The target is toxin ParE1/3/4 from Methylobacteriaceae, and the binder is a nanobody; each chain is numbered sequentially from its first residue.

Target sequence: MTIRTTRRANLDLIEIYMSGAVKFGNAHAEHYYAGLKTLLALLEERPQMARLRDEFVRPVRLYPYRAHVVAYIEQADGILIVRVLHGRQNWARHLT

Starting nanobody, the first template: EVQLVESGGGLVQPGGSLRLSCTTSTSISSIEFVGWYRQAPGKQRELVASIRSDGKIIYADSMKGRFTISRDNARNTVFLEMNNLTTEDTAVYYCNAMYSENDELLTFYWGQGTQVTVSS

Modelled complex:
């Protein structure tokens, strides 16, 4: 039904967009974000595409998108995007 | 939905200054990101400066400290102060906002643009 984002996830998304725009140009950043939105819509439709990971402080699902990983949880009416972090980051430190 | 209105463009001589304004229809303190972009004839739209809701500011390297972005929450306005303008700064300048209404996924909004012409 609905894709929601935490405040931190919004800042993550803005940083991803701006980093891409600075490094590769605005057209690249728009394309990257459009593809990410397509993935998020798929995850909202099928939240169990990624396994629930319970090795973190709170259970979370992780799904890769190109150079990043989307951390999300299933909600009654959709999904909540908790973080979107670079694939090489220490996930335990960022998911506490 | 967010509406953005740019103003303050015009004709200015090289070395001159202009102050652009972008007024938002929604409280600017709730908008996650506001940025200024420009597009010169025959070129791609490029970032000029941006300000996030947490206060982080980014400038494109080509501005070299000539431009200053700021915001006035009481007036729902983001400003771009442009100094030491050259003919290379001639472009349409666009305001952009990234906004998450009701904690939903970010949506991008663009204004109609304001023309800046630097000419002798």
């Amino acid at each position: 039904m609905t894709i929601r984002t935490t405040r931190r996830a919004n800042l993550d998304l803005i940083e991803i967009y701006m980093s891409g725009a600075v490094k590769f140009g605005n057209a690249h950043a728009e394309h990257y974000y459009a593809g990410l939105k397509t993935l998020l819509a798929l995850l909202e439709e099928r939240p169990q595409m990624a396994r629930l990971r319970d090795e973190f402080v709170r259970p979370v699902r992780l799904y890769p998108y190109r150079a990043h990983v989307v951390a999300y949880i299933e909600q009654a009416d959709g999904i909540l995007i908790v973080r979107v972090l670079h694939g090489r980051q220490n996930w335990a430190r960022h998911l506490t | 939905e967010v509406q953005l209105v740019e103003s303050g463009g015009g004709l200015v001589q090289p070395g001159g200054s202009l102050r652009l304004s972008c007024t938002t229809s929604t409280s600017i303190s709730s908008i996650e990101f506001v940025g200024w972009y420009r597009q010169a004839p025959g070129k791609q739209r490029e970032l000029v400066a941006s300000i996030r809701s947490d206060g982080k500011i980014i400038y494109a390297d080509s501005m070299k400290g000539r431009f200053t972005i700021s915001r006035d929450n009481a007036r729902n306005t983001v400003f771009l102060e442009m100094n030491n303008l050259t003919t290379e700064d001639t472009a349409v300048y666009y305001c952009n906002a990234m906004y998450s209404e009701n904690d939903e996924l970010l949506t991008f909004y663009w204004g109609q643009g304001t023309q800046v012409t630097v000419s002798s």

Every structure and every outcome described here is computed by a model; none has been measured in an experiment.

### Mutant 1: Glu104Asp + Leu106Ile

Once Glu104Asp + Leu106Ile is considered, binding is predicted to fall relative to the template, which stays as it was. Both residues sit in CDR3, the nanobody's third binding loop. Ile106 keeps all of Leu106's contacts: target Asn10, Leu13 and Ile14, plus a backbone hydrogen bond to Tyr33. Asp104 trades contact with target Thr2 for a backbone hydrogen bond to Thr5. The clearer loss is elsewhere, as binder Arg52 gives up its salt bridge with target Glu15. Losing that charge pairing may explain the drop.

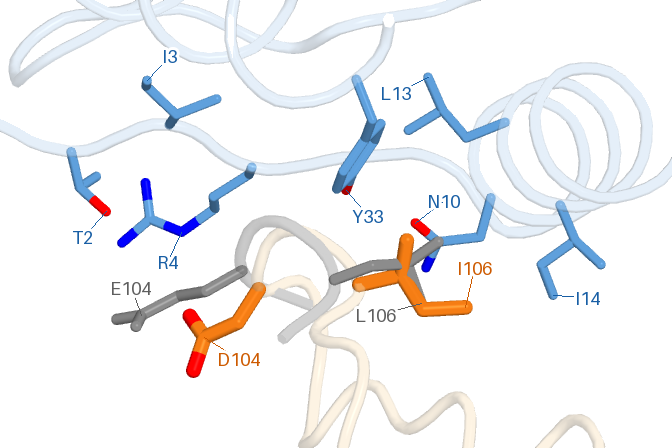
Close-up of Glu104Asp and Leu106Ile, with the old side chains in gray, the new ones in orange and target residues, including Asn10, Leu13, Ile14 and Tyr33, in blue. These views use one predicted model apiece and draw its polar contacts as dashes; the text counts only contacts that most of the models share.

### Mutant 2: Ser100Gln

With Ser100Gln in place, the nanobody is predicted to underperform the template, so the mutation is not carried forward. Ser100, in CDR3, makes only marginal contact with target Thr5 and Asn10. The longer, polar Gln100 hydrogen-bonds to both. Meanwhile, binder Asp103 loses its backbone pairing with target Thr5, though it gains a salt bridge with Arg4, and binder Glu32 loses its hydrogen bond to Asn10. A plausible reading is that the new polar contacts don't repay those disturbed around them.

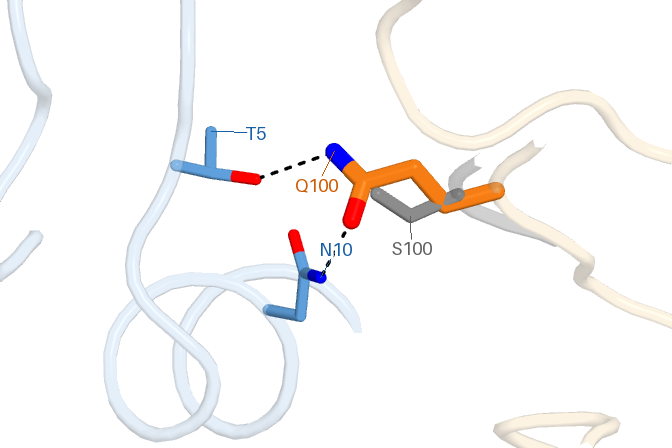
Close-up of Ser100Gln beside target Thr5 and Asn10.

### Mutant 3: Glu104Leu + Leu105Val

The Glu104Leu + Leu105Val mutant is predicted to bind much worse than the template, which is kept. In the template, Leu105 pairs backbone to backbone with target Ile3 and rests against Lys37 and Leu40. Val105 loses all of these and touches Thr5 instead. Next to it, Leu104 has only loose contact with the target strand, where Glu104 had settled against Thr2. Valine's shorter side chain probably fills this site less well, but the two mutations are not tested apart.

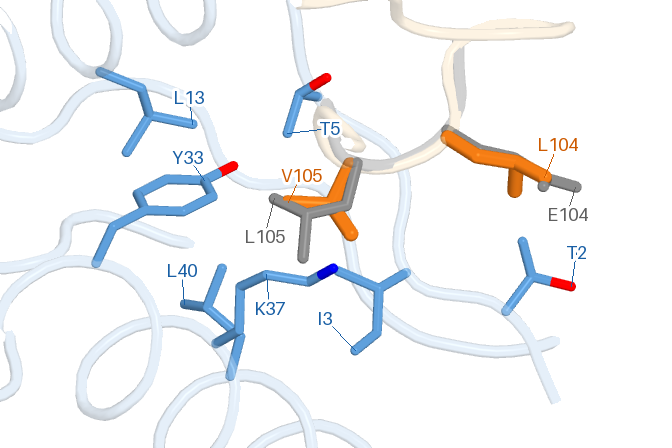
Close-up of Glu104Leu and Leu105Val, with target Ile3, Thr5, Lys37 and Leu40 among the residues drawn.

### Mutant 4: Glu104Tyr + Phe108Ala

If Glu104Tyr + Phe108Ala were made, binding would probably be compromised, and the template doesn't change. Tyr104 keeps the contact with target Thr2 and adds Arg4. At the other end of CDR3, Phe108 lies against two target tyrosines, Tyr17 and Tyr33, whereas Ala108 has no lasting contact with the target. The likely cost is the loss of an aromatic side chain from an aromatic patch, although binder Ser53 also loses its hydrogen bond to target Arg7.

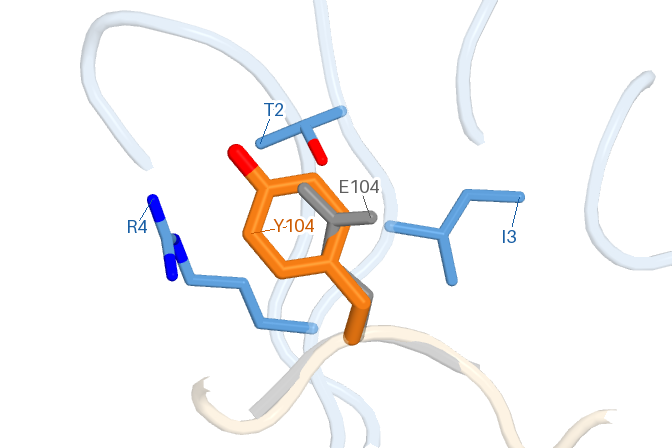
Close-up of Glu104Tyr near target Thr2, Ile3 and Arg4.

### Mutant 5: Leu106Trp

Once Leu106Trp is considered, binding is predicted to improve on the template, and this mutant becomes the new template. Leu106 sits against target Asn10, Leu13 and Ile14. Trp106 gives up Leu13 but keeps the other two and reaches Tyr17 and Tyr33. It keeps the backbone hydrogen bond to Tyr33, adds one to Asn10, and makes a side-chain hydrogen bond to Tyr33 as well. As the only mutation here, it can take the credit: a large aromatic side chain that can also hydrogen-bond seems to suit this tyrosine-lined site.

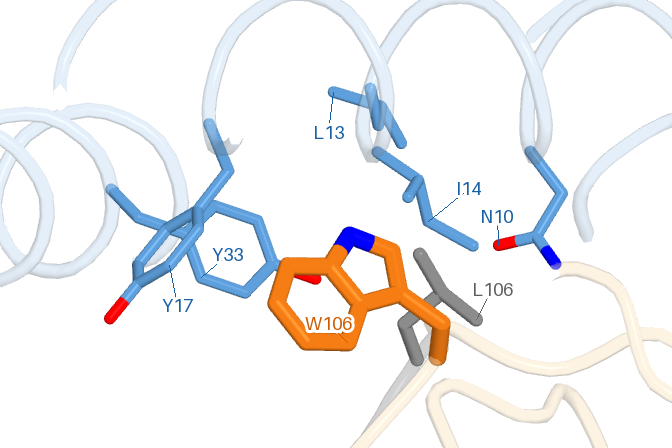
Close-up of Leu106Trp among target Asn10, Leu13, Ile14, Tyr17 and Tyr33.

### Mutant 6: Asp103Tyr + Phe108Trp

With Asp103Tyr + Phe108Trp in place, the nanobody is predicted to fall far short of the template, which remains. Asp103 pairs backbone to backbone with target Thr5, and Phe108 rests on Tyr17. For the mutant, the model settles on no reliable placement, so there are no new contacts to interpret. Two bulkier aromatic side chains may be hard to fit into this loop, but which one does the harm can't be told.

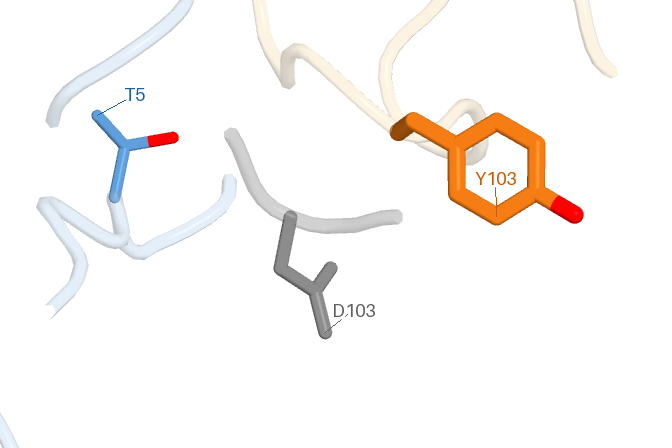
Close-up of Asp103Tyr near target Thr5, with the mutant laid onto the earlier design's pose.

### Mutant 7: Trp106Val

The Trp106Val mutant binds the target worse, according to the prediction, and the template keeps its tryptophan. Val106 retains the backbone hydrogen bonds to target Asn10 and Tyr33 and touches Asn10, Leu13 and Ile14. What disappears is the side-chain contact with Tyr17 and Tyr33, including the hydrogen bond to Tyr33. Since the backbone bonds survive, the deficit probably reflects the smaller side chain, which is neither aromatic nor polar.

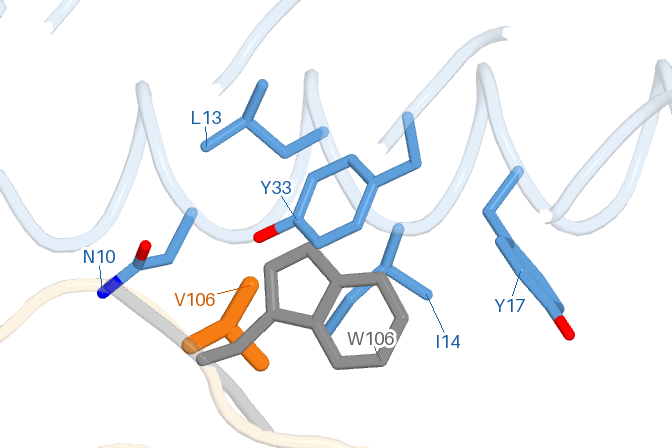
Close-up of Trp106Val with target Asn10, Leu13, Ile14, Tyr17 and Tyr33.

### Mutant 8: Arg52Tyr

If Arg52Tyr were made, binding would probably be badly compromised, so the template stands. Arg52 belongs to CDR2, the second binding loop, and forms a salt bridge with target Glu15. Tyrosine carries no positive charge and can't replace that bridge, which is a likely part of the loss. The model gives no trustworthy position for the mutant, so its actual contacts remain unknown.

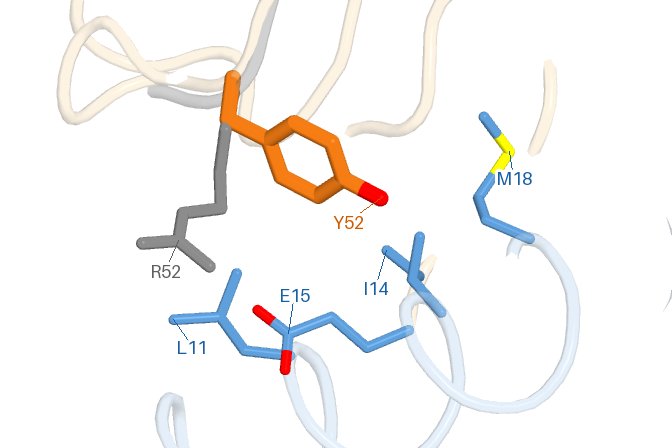
Close-up of Arg52Tyr near target Leu11, Ile14, Glu15 and Met18, with the mutant laid onto the earlier design's pose.

### Mutant 9: Ser50Arg + Leu105Phe

Once Ser50Arg + Leu105Phe is considered, binding is predicted to drop sharply relative to the template, which is retained. Ser50, in CDR2, only grazes target Met18. Leu105 nestles among Ile3, Thr5, Lys37 and Leu40. No dependable pose emerges for the mutant. Both replacements are much larger, and one brings a charge close to a hydrophobic methionine; either could be disruptive, and the pair can't be separated.

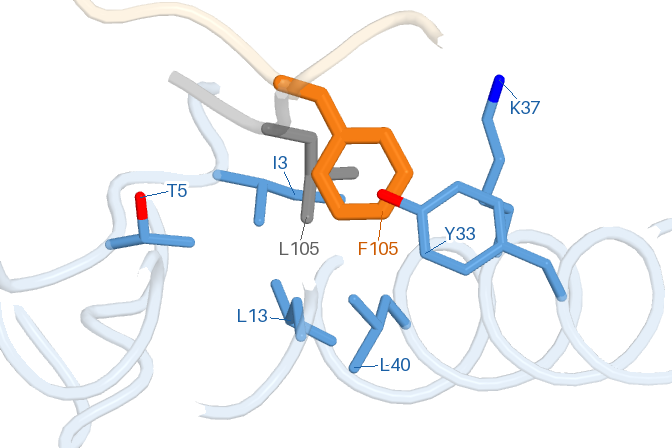
Close-up of Leu105Phe with target Ile3, Thr5, Leu13, Tyr33, Lys37 and Leu40.

### Mutant 10: Phe33Asn + Phe108Arg

With Phe33Asn + Phe108Arg in place, the nanobody is predicted to outbind the template, and both mutations are carried forward. Phe33, in CDR1, the first binding loop, touches target Ile14, Glu15 and Met18; Asn33 keeps only Ile14. Arg108 still rests on Tyr17, now also hydrogen-bonding to it, and forms a salt bridge with Glu30. That new charge pairing is a reasonable source of the gain, but the mutations arrive together, so neither can be credited alone.

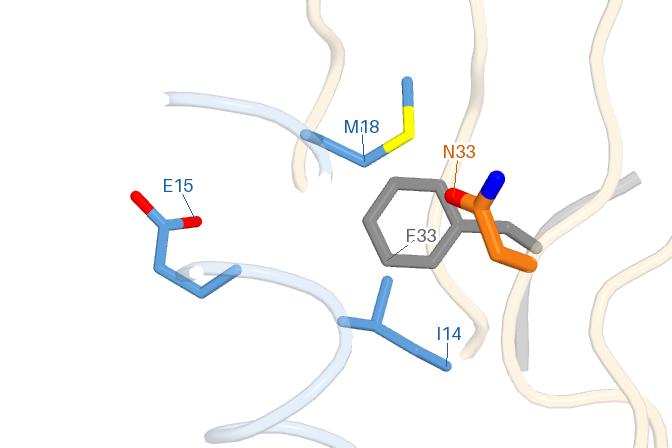
Close-up of Phe33Asn near target Ile14, Glu15 and Met18.

### Mutant 11: Arg52Phe + Trp106Leu

The Arg52Phe + Trp106Leu mutant is predicted to bind worse than the template, which is unchanged. Phe52 still touches target Ile14 and Glu15 but, being uncharged, loses the salt bridge with Glu15. Leu106 regains Leu13 while losing Tyr17, Tyr33 and its hydrogen bonds. Both changes remove polar links along with the original side chains, which may account for the result, though their shares are unknown.

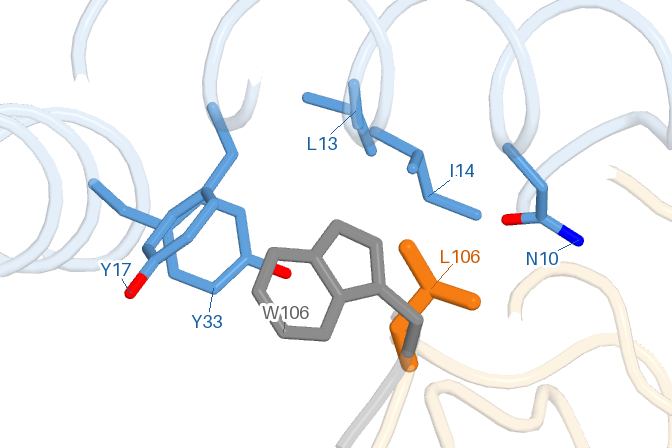
Close-up of Trp106Leu among target Asn10, Leu13, Ile14, Tyr17 and Tyr33.

### Mutant 12: Glu32Leu + Asn102Asp

If Glu32Leu + Asn102Asp were made, binding would probably be about the same, and the template stays. In CDR1, Glu32 forms a salt bridge with target Arg7 and touches Leu11 and Ile14. Leu32 loses the bridge but lies against Arg7, Asn10, Leu11 and Ile14. In CDR3, Asp102 gains a backbone hydrogen bond to Arg4. Added hydrophobic contact may offset the lost charge pairing.

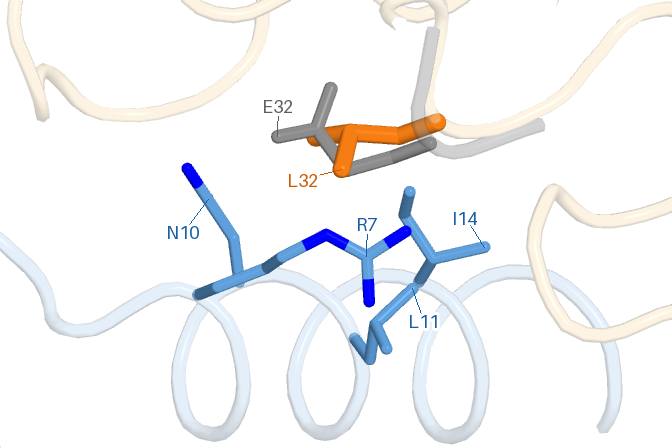
Close-up of Glu32Leu with target Arg7, Asn10, Leu11 and Ile14, in the mutant that also carries Asn102Asp.

### Mutant 13: Ile58Met + Trp106Glu

Once Ile58Met + Trp106Glu is considered, binding is predicted to decrease relative to the template, which is kept. Met58, in CDR2, holds on to target Met18 and also reaches Val22. Glu106 keeps a hydrogen bond to Tyr33 and gains a salt bridge with Lys37, but it loses Ile14, Tyr17 and the backbone bonds to Asn10 and Tyr33. The new charge pair probably doesn't make up for the missing aromatic surface.

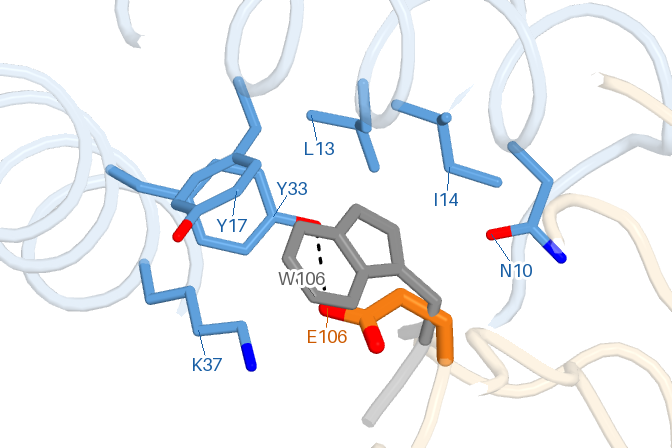
Close-up of Trp106Glu with target Asn10, Leu13, Ile14, Tyr17, Tyr33 and Lys37.

### Mutant 14: Glu32Leu + Arg108His

With Glu32Leu + Arg108His in place, the nanobody is predicted to do better than the template, and it becomes the new one. Leu32 again exchanges the salt bridge with target Arg7 for contact with Arg7, Asn10, Leu11 and Ile14. His108 stays against Tyr17 and hydrogen-bonds to both Tyr17 and Glu30, where arginine had a salt bridge to Glu30. Histidine, polar and aromatic at once, plausibly suits this spot, but no test separates it from Glu32Leu.

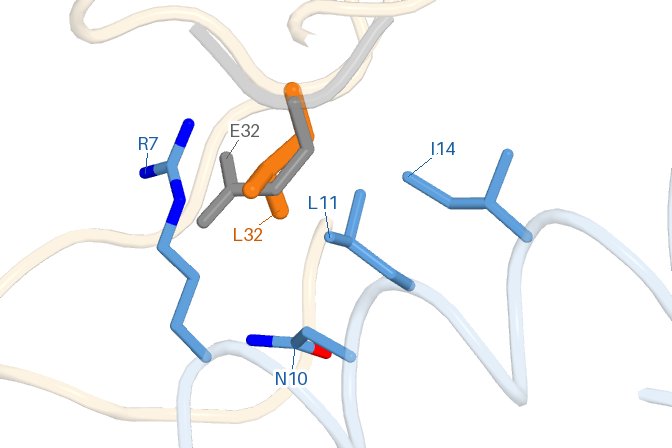
Close-up of Glu32Leu with target Arg7, Asn10, Leu11 and Ile14, in the mutant that also carries Arg108His.

### Mutant 15: Ser50Thr

The Ser50Thr mutant binds about as well as the template, by prediction, and is not carried forward. Thr50, like Ser50, only brushes target Met18. The two side chains are both small and polar, so a level result is unsurprising. A new backbone hydrogen bond from binder Arg45 to target Asn26 brings no visible benefit.

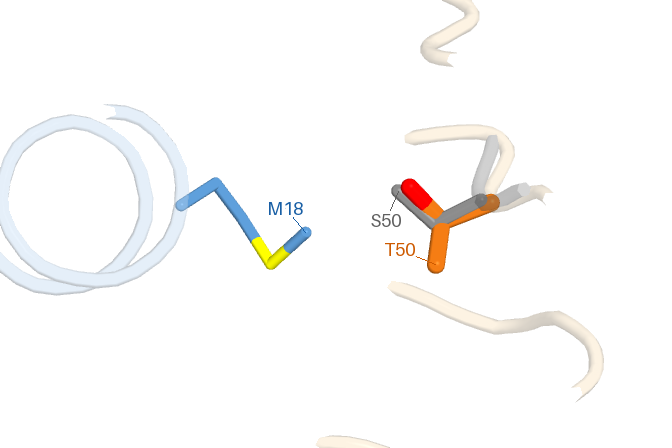
Close-up of Ser50Thr beside target Met18.

### Mutant 16: Asp103Gly + Trp106Leu

If Asp103Gly + Trp106Leu were made, binding would probably be severely weakened, so the template persists. Gly103 still pairs backbone to backbone with target Thr5. Leu106 touches Asn10, Leu13 and Ile14 and keeps its backbone bond to Tyr33, but loses the tryptophan's contacts with Tyr17 and Tyr33. Binder Leu32 also lets go of Arg7 and Leu11. The smaller side chain at 106 probably contributes, yet the contacts don't fully explain so large a fall.

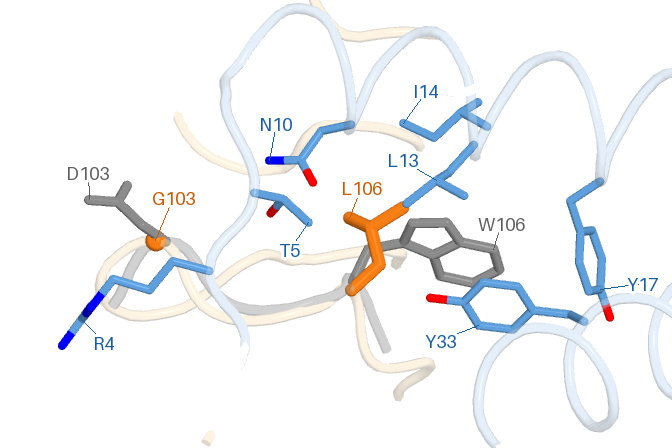
Close-up of Asp103Gly and Trp106Leu, with target Thr5, Asn10, Tyr17 and Tyr33 among the residues drawn.

### Mutant 17: Asp103Pro + Trp106Ile

Once Asp103Pro + Trp106Ile is considered, binding is predicted to fall far below the template, which again holds. Pro103 has no stable contact with the target, so the backbone pairing with Thr5 is gone. Ile106 keeps Ile14, Tyr33 and one backbone bond to Tyr33, but not Asn10 or Tyr17. Proline's restricted backbone is a likely reason for the lost pairing; how much each mutation costs is unresolved.

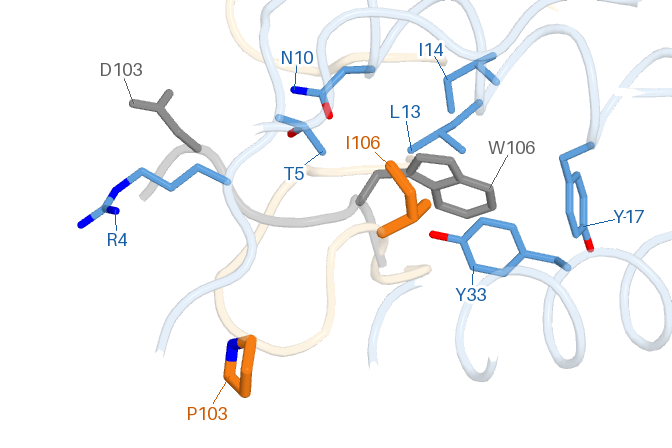
Close-up of Asp103Pro and Trp106Ile, with target Thr5, Asn10, Ile14, Tyr17 and Tyr33 among the residues drawn.

### The best design

The overall best is mutant 14, which carries Glu32Leu, Phe33Asn, Leu106Trp and Phe108His relative to the starting nanobody. It is predicted to bind far better than that start.

Final sequence: EVQLVESGGGLVQPGGSLRLSCTTSTSISSILNVGWYRQAPGKQRELVASIRSDGKIIYADSMKGRFTISRDNARNTVFLEMNNLTTEDTAVYYCNAMYSENDELWTHYWGQGTQVTVSS

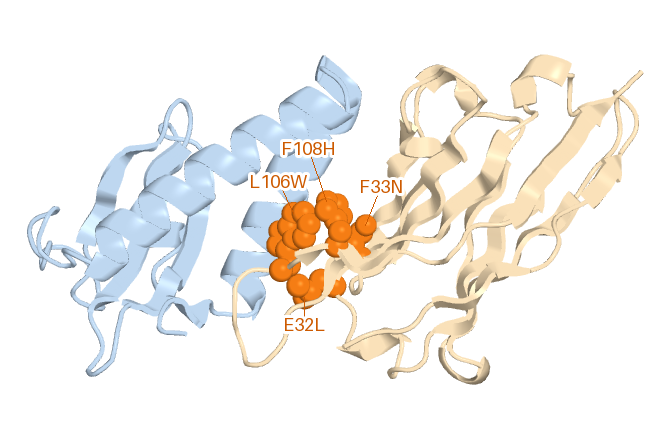
The whole final complex, with the target in pale blue, the nanobody in pale orange and the side chains that differ from the start as orange spheres.

### What this target wants from a binder

The predictions favor a CDR3 that does most of the work. Position 106 gives the clearest lesson: tryptophan, set among target Asn10, Ile14, Tyr17 and Tyr33, beats leucine and valine in single mutations, and every combination that removes it also fares worse.

At 108, beside Tyr17 and Glu30, the favored designs carry a side chain that is polar or charged and still rests on the tyrosine: arginine, then histidine. Each came with a partner mutation, so the preference is tentative. At 105, leucine among Ile3, Thr5, Lys37 and Leu40 is best left alone, as is Asp103 beside Thr5, though their replacements were tested only in pairs. Ser100 is better kept than lengthened to glutamine.

In CDR2, the predictions favor keeping a positive charge at 52 to face Glu15; tyrosine there is strongly disfavored. Position 50 tolerates a small polar residue. In CDR1, leucine at 32 appears acceptable against Leu11 and Ile14, and asparagine at 33 is compatible with improvement, but neither is proven helpful alone.

The main things to avoid are shrinking the side chain at 106, giving up the charge at 52, and disturbing the stretch at 103 to 105 that runs along the target's strand.